The target is the lichenan-specific phosphotransferase enzyme IIA component from Clostridium, and the starting design is an antibody Fv that lies across its helices.

Target: MEETVLNLIMHTGEARMYAAEAISSAKSNDYIKAKKLIQKANEELGYAHNSQSSIIQGEKEKENNEISLLLMHGEDHLMTVMLFIDIAREIVEVYEKFSNI

Starting design: VH: EVQLLESGGGVVQPGGSLRLSCAASGFTFSKVTMNWVRQAPGRGLEWVSAIAYKYGATYYADSVKGRFTISRDNSKNTLYLQMNSLRAEDTAVYYCAKAEETDSPFEWQAAIDYWGQGTLVTVSS VL: DIVMTQSPLSLPVTPGEPASISCRSSQSLLLLDGKTYLDWYLQKPGQSPQLLIYLASDRASGVPDRFSGSGSGTDFTLKISRVEAEDVGVYYCMQSVHVPKTFGQGTRLEIK

The two are predicted to dock like this:
């Protein structure tokens, strides 16, 4: 349980890192690298989703109204990073179109 | 009508490489996740790999991770599977399969709704 | 990985009689969106697999009414209300909650 929540946090953190690097790569006109980094960010979200689904099922089986602060923190990370990736992709596309005048 | 036509199967020695192709038609290829699923002779189905359409995220079964590379070319409506370091246990019919269109942020979750006829890969000395 | 377990592995049936195939997952396939990511496939002899049921209970296009899926959580059932000769083949359940996707071992349906 606790290890699974830590895995959720790790995968969302790596996804965020890759998305930030994608923006940086686009600023340096390396759009091939930027697109690859967006791909990697989204792959990390897939594994974060594995951890999320396992944790949520475990919380339901406890039959209590308490949701651990660690789980809520991990869910906030996942949702925030999903949005960040979508925005990062849009930013990469803007930089690429800008370079084509 | 959806059509998926695999090619590139054959006989190779252990440690060899092969590249599978899947020509797709009858749907908007660029809007669906594509999958490879294999079936060893006389055995059940094993999911091998998927490539998402939105950002091109790739996923692999542990048994092929690091050896196989899935890719797609949306301009040619073609799915690929590059298979390296082949082993005897990779012997199977390989199916190209498309998922339903989905708006889910987790694109791989879409059901596999159409399958090709398969192409046989045999790894033996 | 989510382990999918089917039973029985072999199912001889008499034409016109009902058949039932069980599938169990090592964790719940119900996600927060209210959907259950369990699909059923049929592979007829000498053919590629075809989708029968998705999201645990929804019939794929062209699938006859005699096929129905049910269950939630970790236990799922595919029912054939009246088996016909064309229903012969191997039935697989598959989960799409985790990557990698995983199949059950298959259930071979045969006519007695």
């Amino acid at each position: 349980m606790e290890e699974t929540v830590l895995n959720l946090i790790m995968h969302t953190g790596e996804a965020r890192m890759y998305a930030a690097e994608a923006i940086s790569s686009a600023k340096s006109n390396d759009y091939i690298k930027a697109k690859k980094l967006i791909q990697k960010a989204n792959e990390e979200l897939g594994y974060a989703h594995n951890s999320q689904s396992s944790i949520i099922q475990g919380e339901k089986e406890k039959e209590n109204n308490e949701i651990s602060l660690l789980l809520m923190h991990g869910e906030d990370h996942l949702m925030t990073v999903m949005l960040f990736i979508d925005i990062a992709r849009e930013i990469v596309e803007v930089y690429e179109k800008f370079s084509n005048i | 009508e959806v059509q998926l036509l695999e090619s590139g199967g054959g006989v190779v020695q252990p440690g060899g490489s092969l590249r599978l192709s899947c020509a797709a038609s009858g749907f908007t290829f660029s809007k669906v996740t594509m999958n490879w699923v294999r079936q060893a002779p006389g055995r059940g189905l094993e999911w091998v790999s998927a490539i998402a359409y939105k950002y091109g995220a790739t996923y692999y079964a542990d048994s092929v991770k690091g050896r196989f590379t899935i890719s797609r070319d949306n301009s040619k409506n073609t799915l690929y599977l590059q298979m390296n370091s082949l082993r005897a246990e990779d012997t199977a019919v390989y199916y190209c399969a498309k998922a339903e269109e989905t708006d889910s942020p987790f694109e791989w979750q879409a059901a596999i709704d159409y399958w090709g006829q398969g192409t046989l890969v045999t790894v033996s000395s | 990985d989510i382990v999918m377990t089917q039973s029985p592995l072999s199912l001889p049936v008499t034409p016109g009689e009902p058949a039932s195939i069980s599938c169990r997952s090592s964790q719940s396939l119900l996600l927060l969106d209210g959907k259950t990511y369990l699909d059923w496939y049929l592979q007829k002899p000498g053919q590629s697999p075809q989708l029968l049921i998705y999201l645990a209970s929804d019939r794929a296009s062209g699938v006859p009414d005699r096929f129905s899926g049910s269950g939630s959580g970790t236990d799922f059932t595919l029912k054939i209300s009246r088996v016909e000769a064309e229903d012969v083949g191997v039935y697989y359940c598959m989960q799409s909650v985790h990557v990698p996707k995983t199949f059950g071992q298959g259930t071979r349906l045969e006519i007695k």

All structures are modelled, and each effect comes from comparing predicted interfaces, not from measurement. Numbering is sequential along each chain; antibody residues are marked VH or VL, and unmarked residues belong to the target.

CDR-H2 covers Ile38 to Tyr47 and reaches Asp86. From CDR-H3, VH Pro105 and VH Phe106 rest on Met82, while the VL loops follow the helix from Tyr47 to Gln57. This design is the first parent sequence, and a variant replaces the parent only when predicted to bind better.

## VL V97L and V99H

In CDR-L3, VL Val97 and VL Val99 make backbone hydrogen bonds to His49 and Asn50, respectively, and the latter also packs against Tyr47. Predicted binding by the variant trails that of the parent sequence. No reliable pose emerges, so extra bulk disturbing these bonds is only a guess.

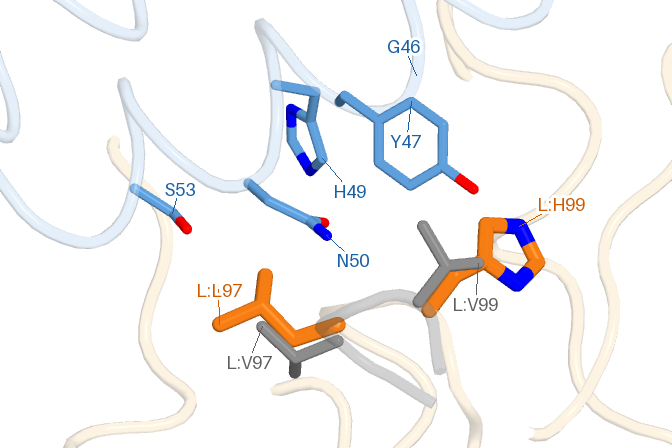
VL V97L and V99H near Tyr47, His49 and Asn50, with old side chains gray, new ones orange and target residues blue. In every panel, a dashed line is a polar contact in that particular model; the discussion ignores those that don't recur across predictions.

## VH Y55L and Y59R

VH Tyr55 lies against Ile38, Asn42, Ile85 and Arg89 and hydrogen-bonds to Asp86; VH Tyr59 covers Glu43, Gly46 and Tyr47 and bonds to the Asn42 backbone. For predicted binding, the pair is strongly detrimental. The model cannot place the variant confidently, plausibly because two broad rings are lost together.

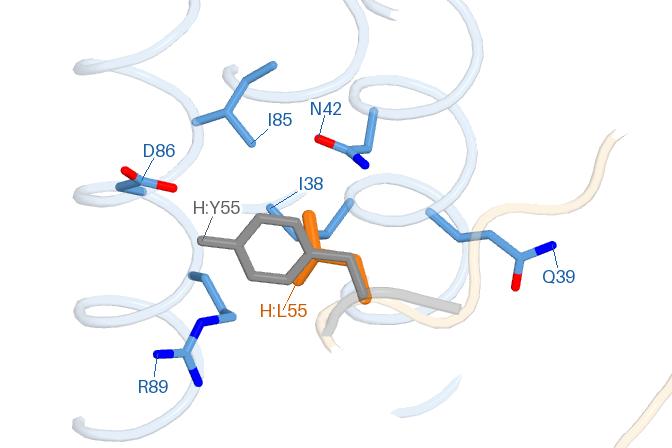
VH Y55L, laid onto the parent's pose, near Ile38, Asn42 and Asp86.

## VH Y59M and VL L31K

These mutations replace VH Tyr59, which lies over Gly46, and VL Leu31, which grazes His49 and Ser53. When they are introduced, modelled binding is greatly weakened. The pose is uncertain, but methionine could reproduce neither tyrosine's flat face nor its hydroxyl.

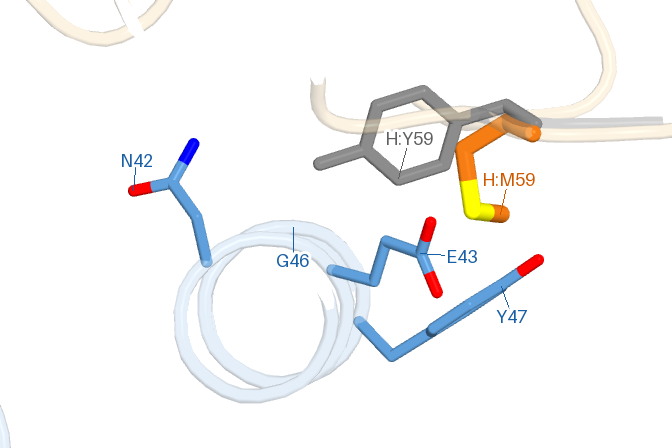
VH Y59M, superposed on the parent's pose, beside Glu43, Gly46 and Tyr47.

## VH A57L and Q109S

VH Ala57 sits against Asn42 and Glu43, while VH Gln109 just reaches His49. If the antibody takes on both mutations, its engagement will likely be severely impaired. No dependable pose results; leucine may be too large where alanine meets the helix.

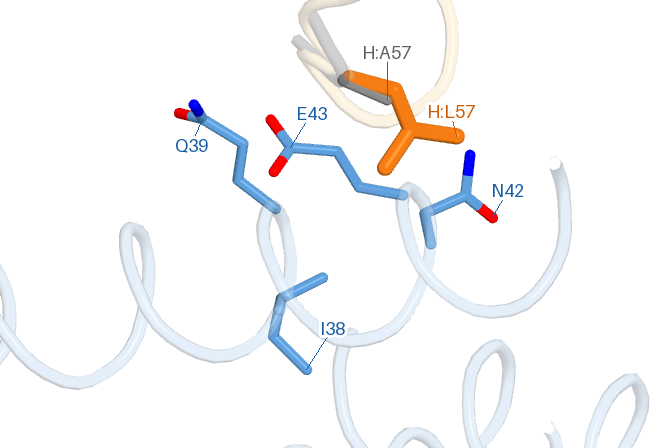
VH A57L, laid onto the parent's pose, against Asn42 and Glu43.

## VH S30D and Q109H

VH Ser30 in CDR-H1 has no lasting target contact, and VH Gln109 only brushes His49. Introducing these mutations is expected to lower binding. VH His109 stacks against and hydrogen-bonds to His49, VH Asp30 stays clear, and VL His98 loses its bond to Ser54. The contacts do not clearly explain the decline.

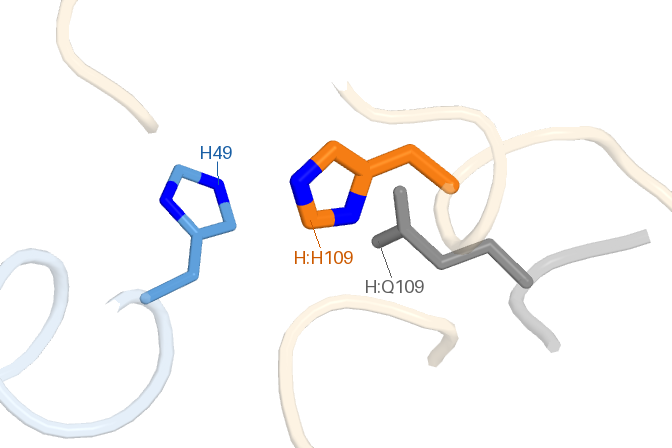
VH Q109H beside His49.

## VL L31S and V99H

VL Leu31 skims His49 and Ser53, and VL Val99 meets Tyr47 and Asn50. Predicted binding falls far below that of the parent sequence. There is no trustworthy pose, but V99H has now appeared in two weaker variants, suggesting that histidine fits poorly there.

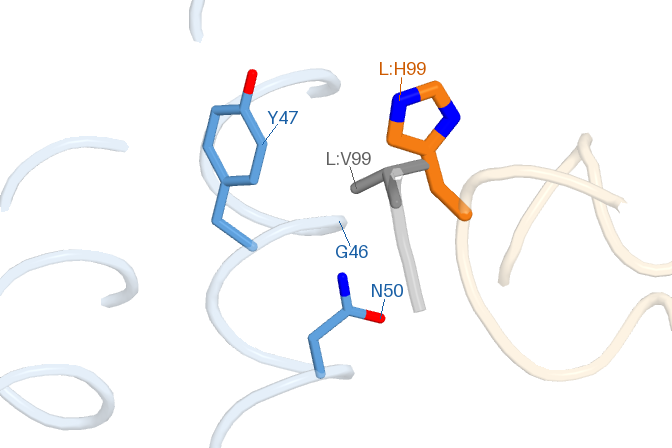
VL V99H near Gly46, Tyr47 and Asn50.

## VH G56E and VL H98R

VH Gly56 lightly touches Gln39 and Glu43, whereas VL His98 hydrogen-bonds to Ser53, Ser54 and the Asn50 backbone. The combination is computed to be detrimental. Its placement is unresolved, though a long, flexible arginine might struggle to reproduce the compact imidazole's bonds.

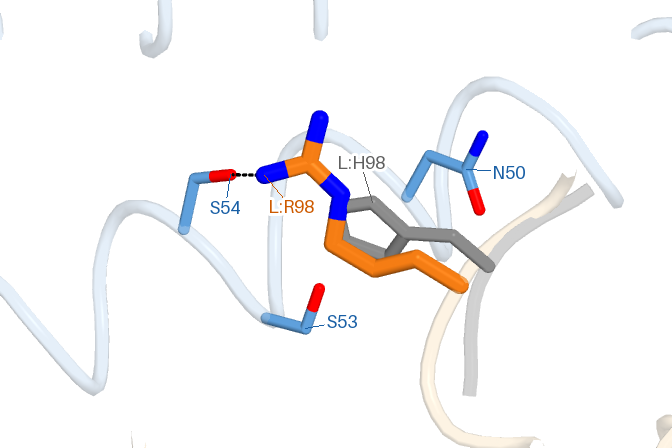
VL H98R beside Asn50, Ser53 and Ser54.

## VH G56K and VL S28D

VH Gly56 borders Gln39, and VL Ser28 packs against and hydrogen-bonds to Gln57. With both mutated, modelled binding is left essentially unchanged, so the parent stays. VH Lys56 makes a backbone bond to Gln39. VL Asp28 exchanges the Gln57 hydrogen bond for a salt bridge with Lys60, perhaps an even trade.

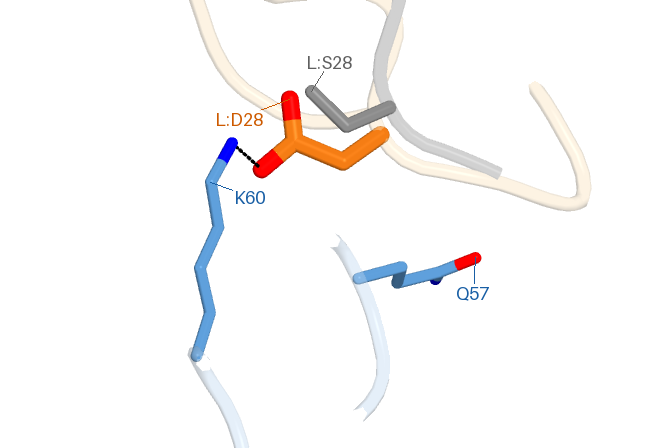
VL S28D with Gln57 and Lys60.

## VL L31H and V99W

VL Leu31, at the edge of His49 and Ser53, and VL Val99, against Tyr47, both become aromatic. Engagement will likely be badly impaired. No convincing pose is found; tryptophan may crowd the spot where the valine's backbone approaches Asn50.

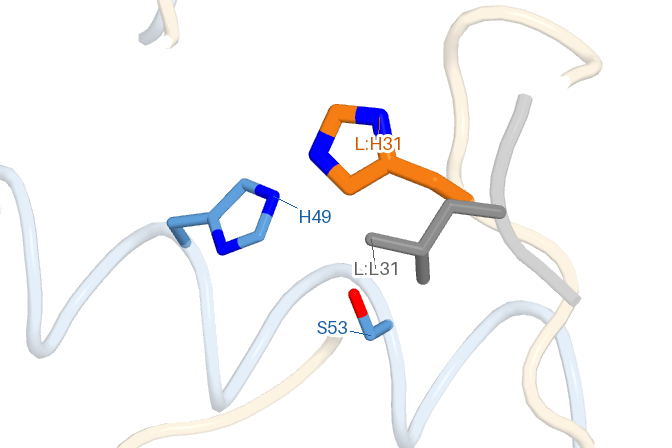
VL L31H near His49 and Ser53.

## VH Y55H and Y59W

Other rings replace VH Tyr55, bonded to Asp86, and VH Tyr59, bonded to the Asn42 backbone. Introducing them is predicted to lower binding, and the pose is unsettled. The loss is milder than with leucine and arginine, hinting that rings help but tyrosine's shape and hydroxyl matter too.

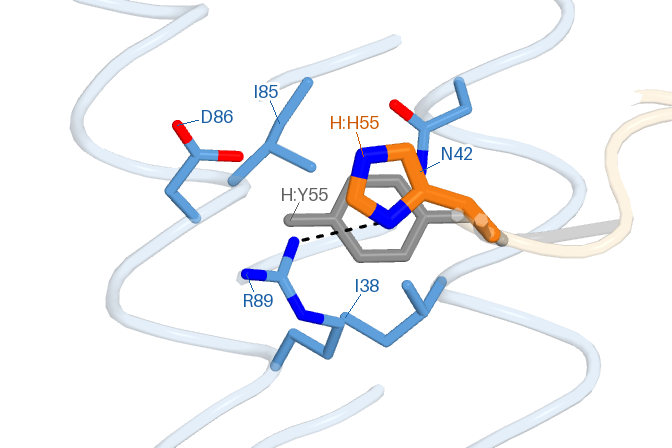
VH Y55H among Ile38, Asn42, Ile85, Asp86 and Arg89.

## VH K54Y and VL L31I

VH Lys54 forms a salt bridge with Asp86, while VL Leu31 makes only glancing contact. Computed binding trails the parent sequence by a wide margin. Without a secure pose, the likeliest reason is the removal of a positive charge facing an acidic patch.

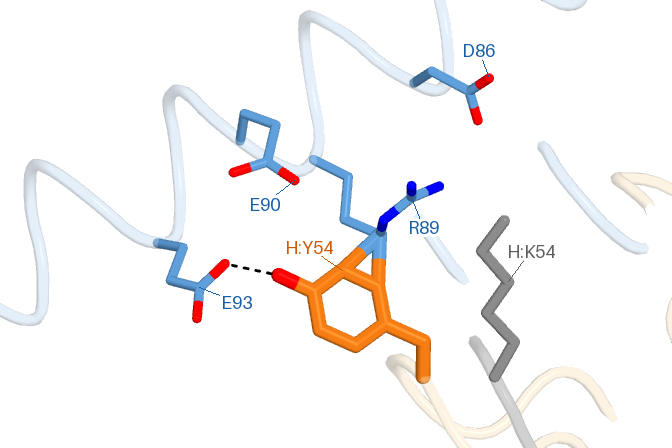
VH K54Y near Asp86, Arg89, Glu90 and Glu93.

## VH Y55I and T58V

VH Tyr55 bonds to Asp86, and VH Thr58 holds Glu43 through both backbone and side chain. For predicted binding, these mutations are highly detrimental. The model settles on no clear pose, but each removes a hydroxyl that served a target carboxylate.

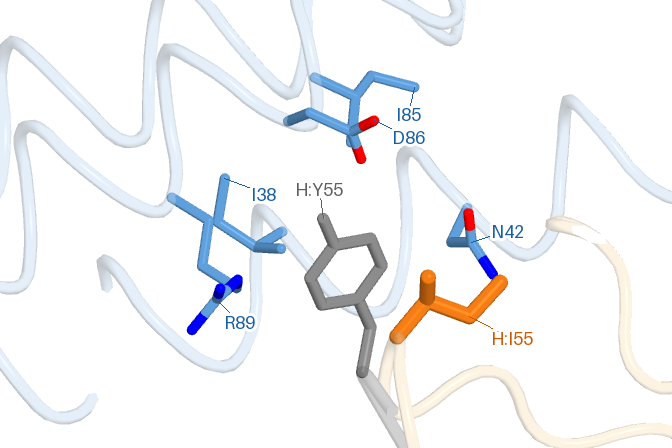
VH Y55I, set onto the parent's pose, near Ile38, Ile85 and Asp86.

## VH T58L and VL L30F

VH Thr58 bonds twice to Glu43, and VL Leu30 grazes Lys60. When both are replaced, modelled binding is weakened. VH Leu58 keeps the backbone bond and leans on Gln39, VL Phe30 finds no stable contact, and VH Tyr59 slips off Gly46. As with valine, the missing threonine hydroxyl may contribute.

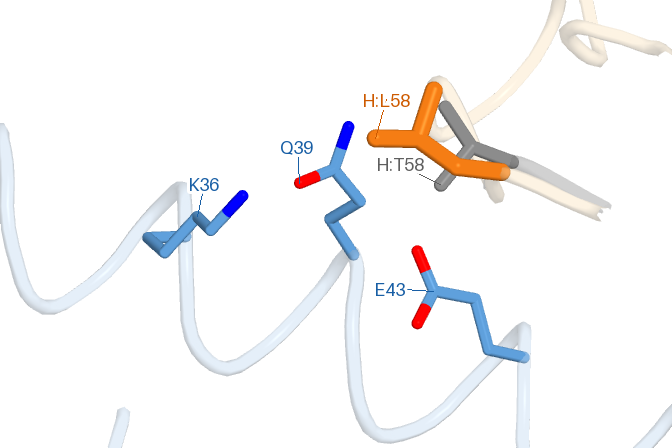
VH T58L near Lys36, Gln39 and Glu43.

## VH Y55W and VL L32M

VH Tyr55 fits between Ile38 and Ile85, and VL Leu32 rests on Ile56. If the antibody takes on this pair, engagement will likely be sharply impaired. The pose is again doubtful. Every replacement of VH Tyr55 has come in a weaker variant, suggesting a specific fit, although none was tested alone.

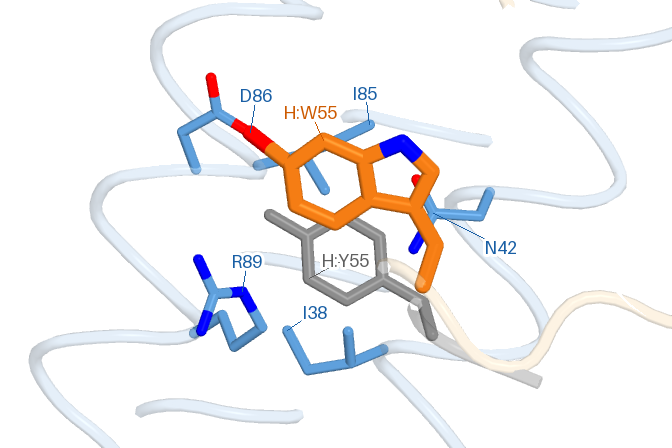
VH Y55W among Ile38, Asn42, Ile85, Asp86 and Arg89.

## VH G56D and W108N

VH Gly56 is barely in contact with Gln39 and Glu43, while VH Trp108 packs against His49. Introducing these mutations is predicted to raise binding, and the variant becomes the parent sequence.

VH Asp56 makes a backbone bond to Gln39, as lysine did, so that bond needs no particular charge. VH Asn108 only skims His49 and Asn50, but VH Gln109 now packs on His49, VH Phe106 reaches Leu45, and the VH Lys54 backbone bonds to Asn42. Shedding the bulky indole may let the loops settle closer, though the two mutations cannot be separated.

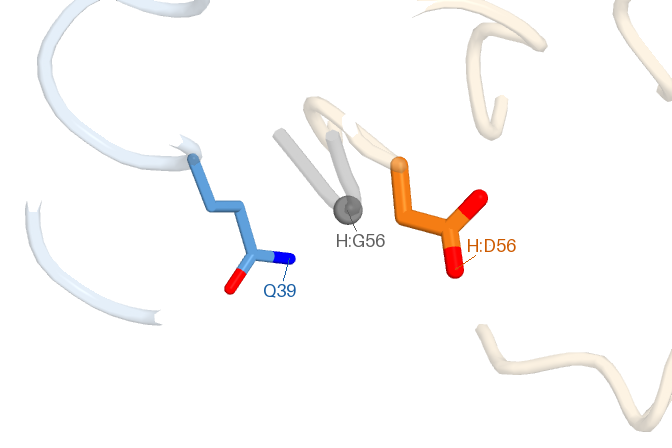
VH G56D beside Gln39.

## VL L31Y and P100Q

In this parent, VL Leu31 packs on Ser53 and VL Pro100 makes no persistent contact. Predicted binding surpasses that of the parent sequence, and both mutations are carried forward.

VL Tyr31 spreads over His49, Gln52, Ser53 and Ile56 and hydrogen-bonds to Glu75, while VL Gln100 bonds to Asn50. VH Pro105 also gains Met79, and VL Val99 gains Gly46. Either the broad ring or the new amide, well suited to this polar surface, could account for the gain.

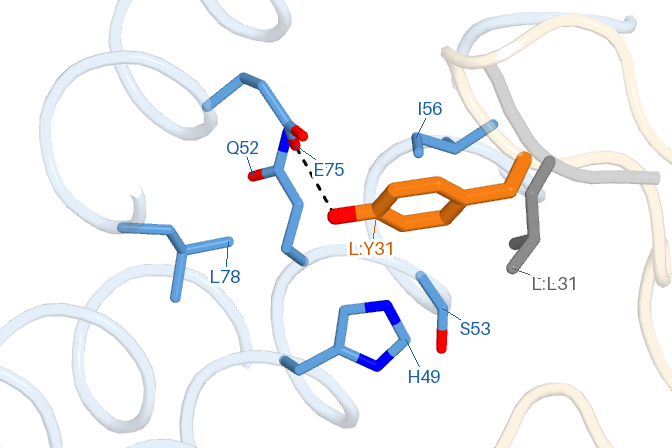
VL L31Y among His49, Gln52, Ser53, Ile56 and Glu75.

## VL S28N and Y31T

VL Ser28 now simply packs against Gln57, and VL Tyr31 spans the patch from His49 to Glu75. For predicted binding, the pair is neutral, and the parent is retained.

VL Asn28 makes a backbone bond to Gln57, but VL Thr31 hardly reaches Ile56. VH Pro105 loses Met79, and VH Gln109 loses a hydrogen bond to His49. Either the asparagine compensates, or the tyrosine matters less than its contacts imply and VL Gln100 supplied much of the previous gain.

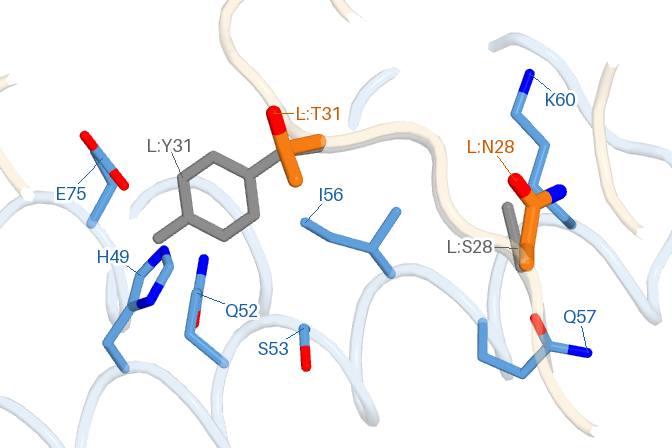
VL Y31T and S28N near Ser53, Ile56, Gln57 and Glu75.

## VH A52Q and VL V97L

VH Ala52 has no steady contact, and VL Val97 now only brushes His49, Asn50 and Ser53. When both mutations are introduced, modelled binding is improved, and they are kept.

VL Leu97 packs on Ser53, VH Gln52 just reaches Asn42, and VH Tyr59 adds a bond to the Glu43 backbone. The longer side chains may fill small gaps. This casts further suspicion on V99H in the first variant, although the background has changed.

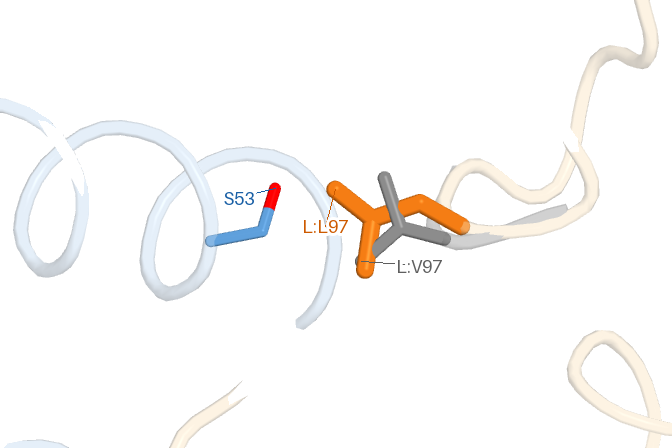
VL V97L against Ser53.

## The resulting design

This last variant is the best overall, carrying VH A52Q, G56D and W108N with VL L31Y, V97L and P100Q. Its interface is modelled confidently, and its predicted binding is far better than the starting design's.

Final design: VH: EVQLLESGGGVVQPGGSLRLSCAASGFTFSKVTMNWVRQAPGRGLEWVSAIQYKYDATYYADSVKGRFTISRDNSKNTLYLQMNSLRAEDTAVYYCAKAEETDSPFENQAAIDYWGQGTLVTVSS VL: DIVMTQSPLSLPVTPGEPASISCRSSQSLLYLDGKTYLDWYLQKPGQSPQLLIYLASDRASGVPDRFSGSGSGTDFTLKISRVEAEDVGVYYCMQSLHVQKTFGQGTRLEIK

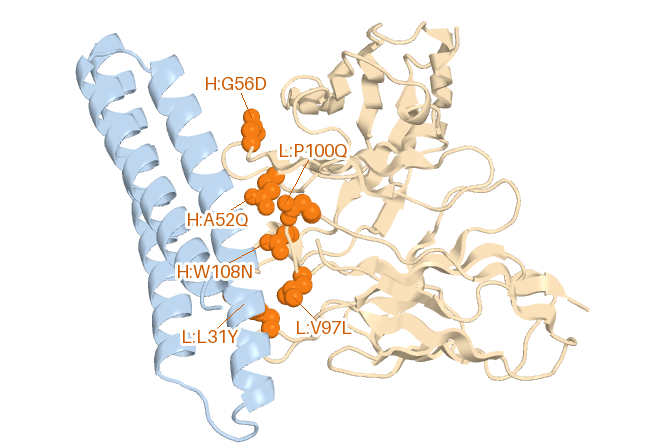
The final complex, with the target pale blue, the antibody pale orange and side chains that differ from the start as orange spheres.

## What the target wants

The predictions favor a largely preserved CDR-H2: a positive charge at VH 54 for Asp86, tyrosines at VH 55 and 59 lying against the helices, a small residue at VH 57, and a hydroxyl at VH 58 for Glu43. In the final model, VH Pro105 and VH Phe106 provide nonpolar cover for Met82, with the phenylalanine extending to Leu78 and Met79.

Along the polar stretch from His49 to Ser53, they favor glutamine at VH 109 and VL 100, histidine at VL 98, leucine at VL 97 and a compact valine at VL 99. Aspartate at VH 56 with asparagine at VH 108, and glutamine at VH 52, also belong to favored variants. Tyrosine at VL 31 reaches Glu75 but appears replaceable.

With the caveat that every mutation came with a partner, the predictions argue against replacing the CDR-H2 tyrosines, removing the charge or hydroxyls that meet the target's carboxylates, and adding bulk at VH 57 or VL 99.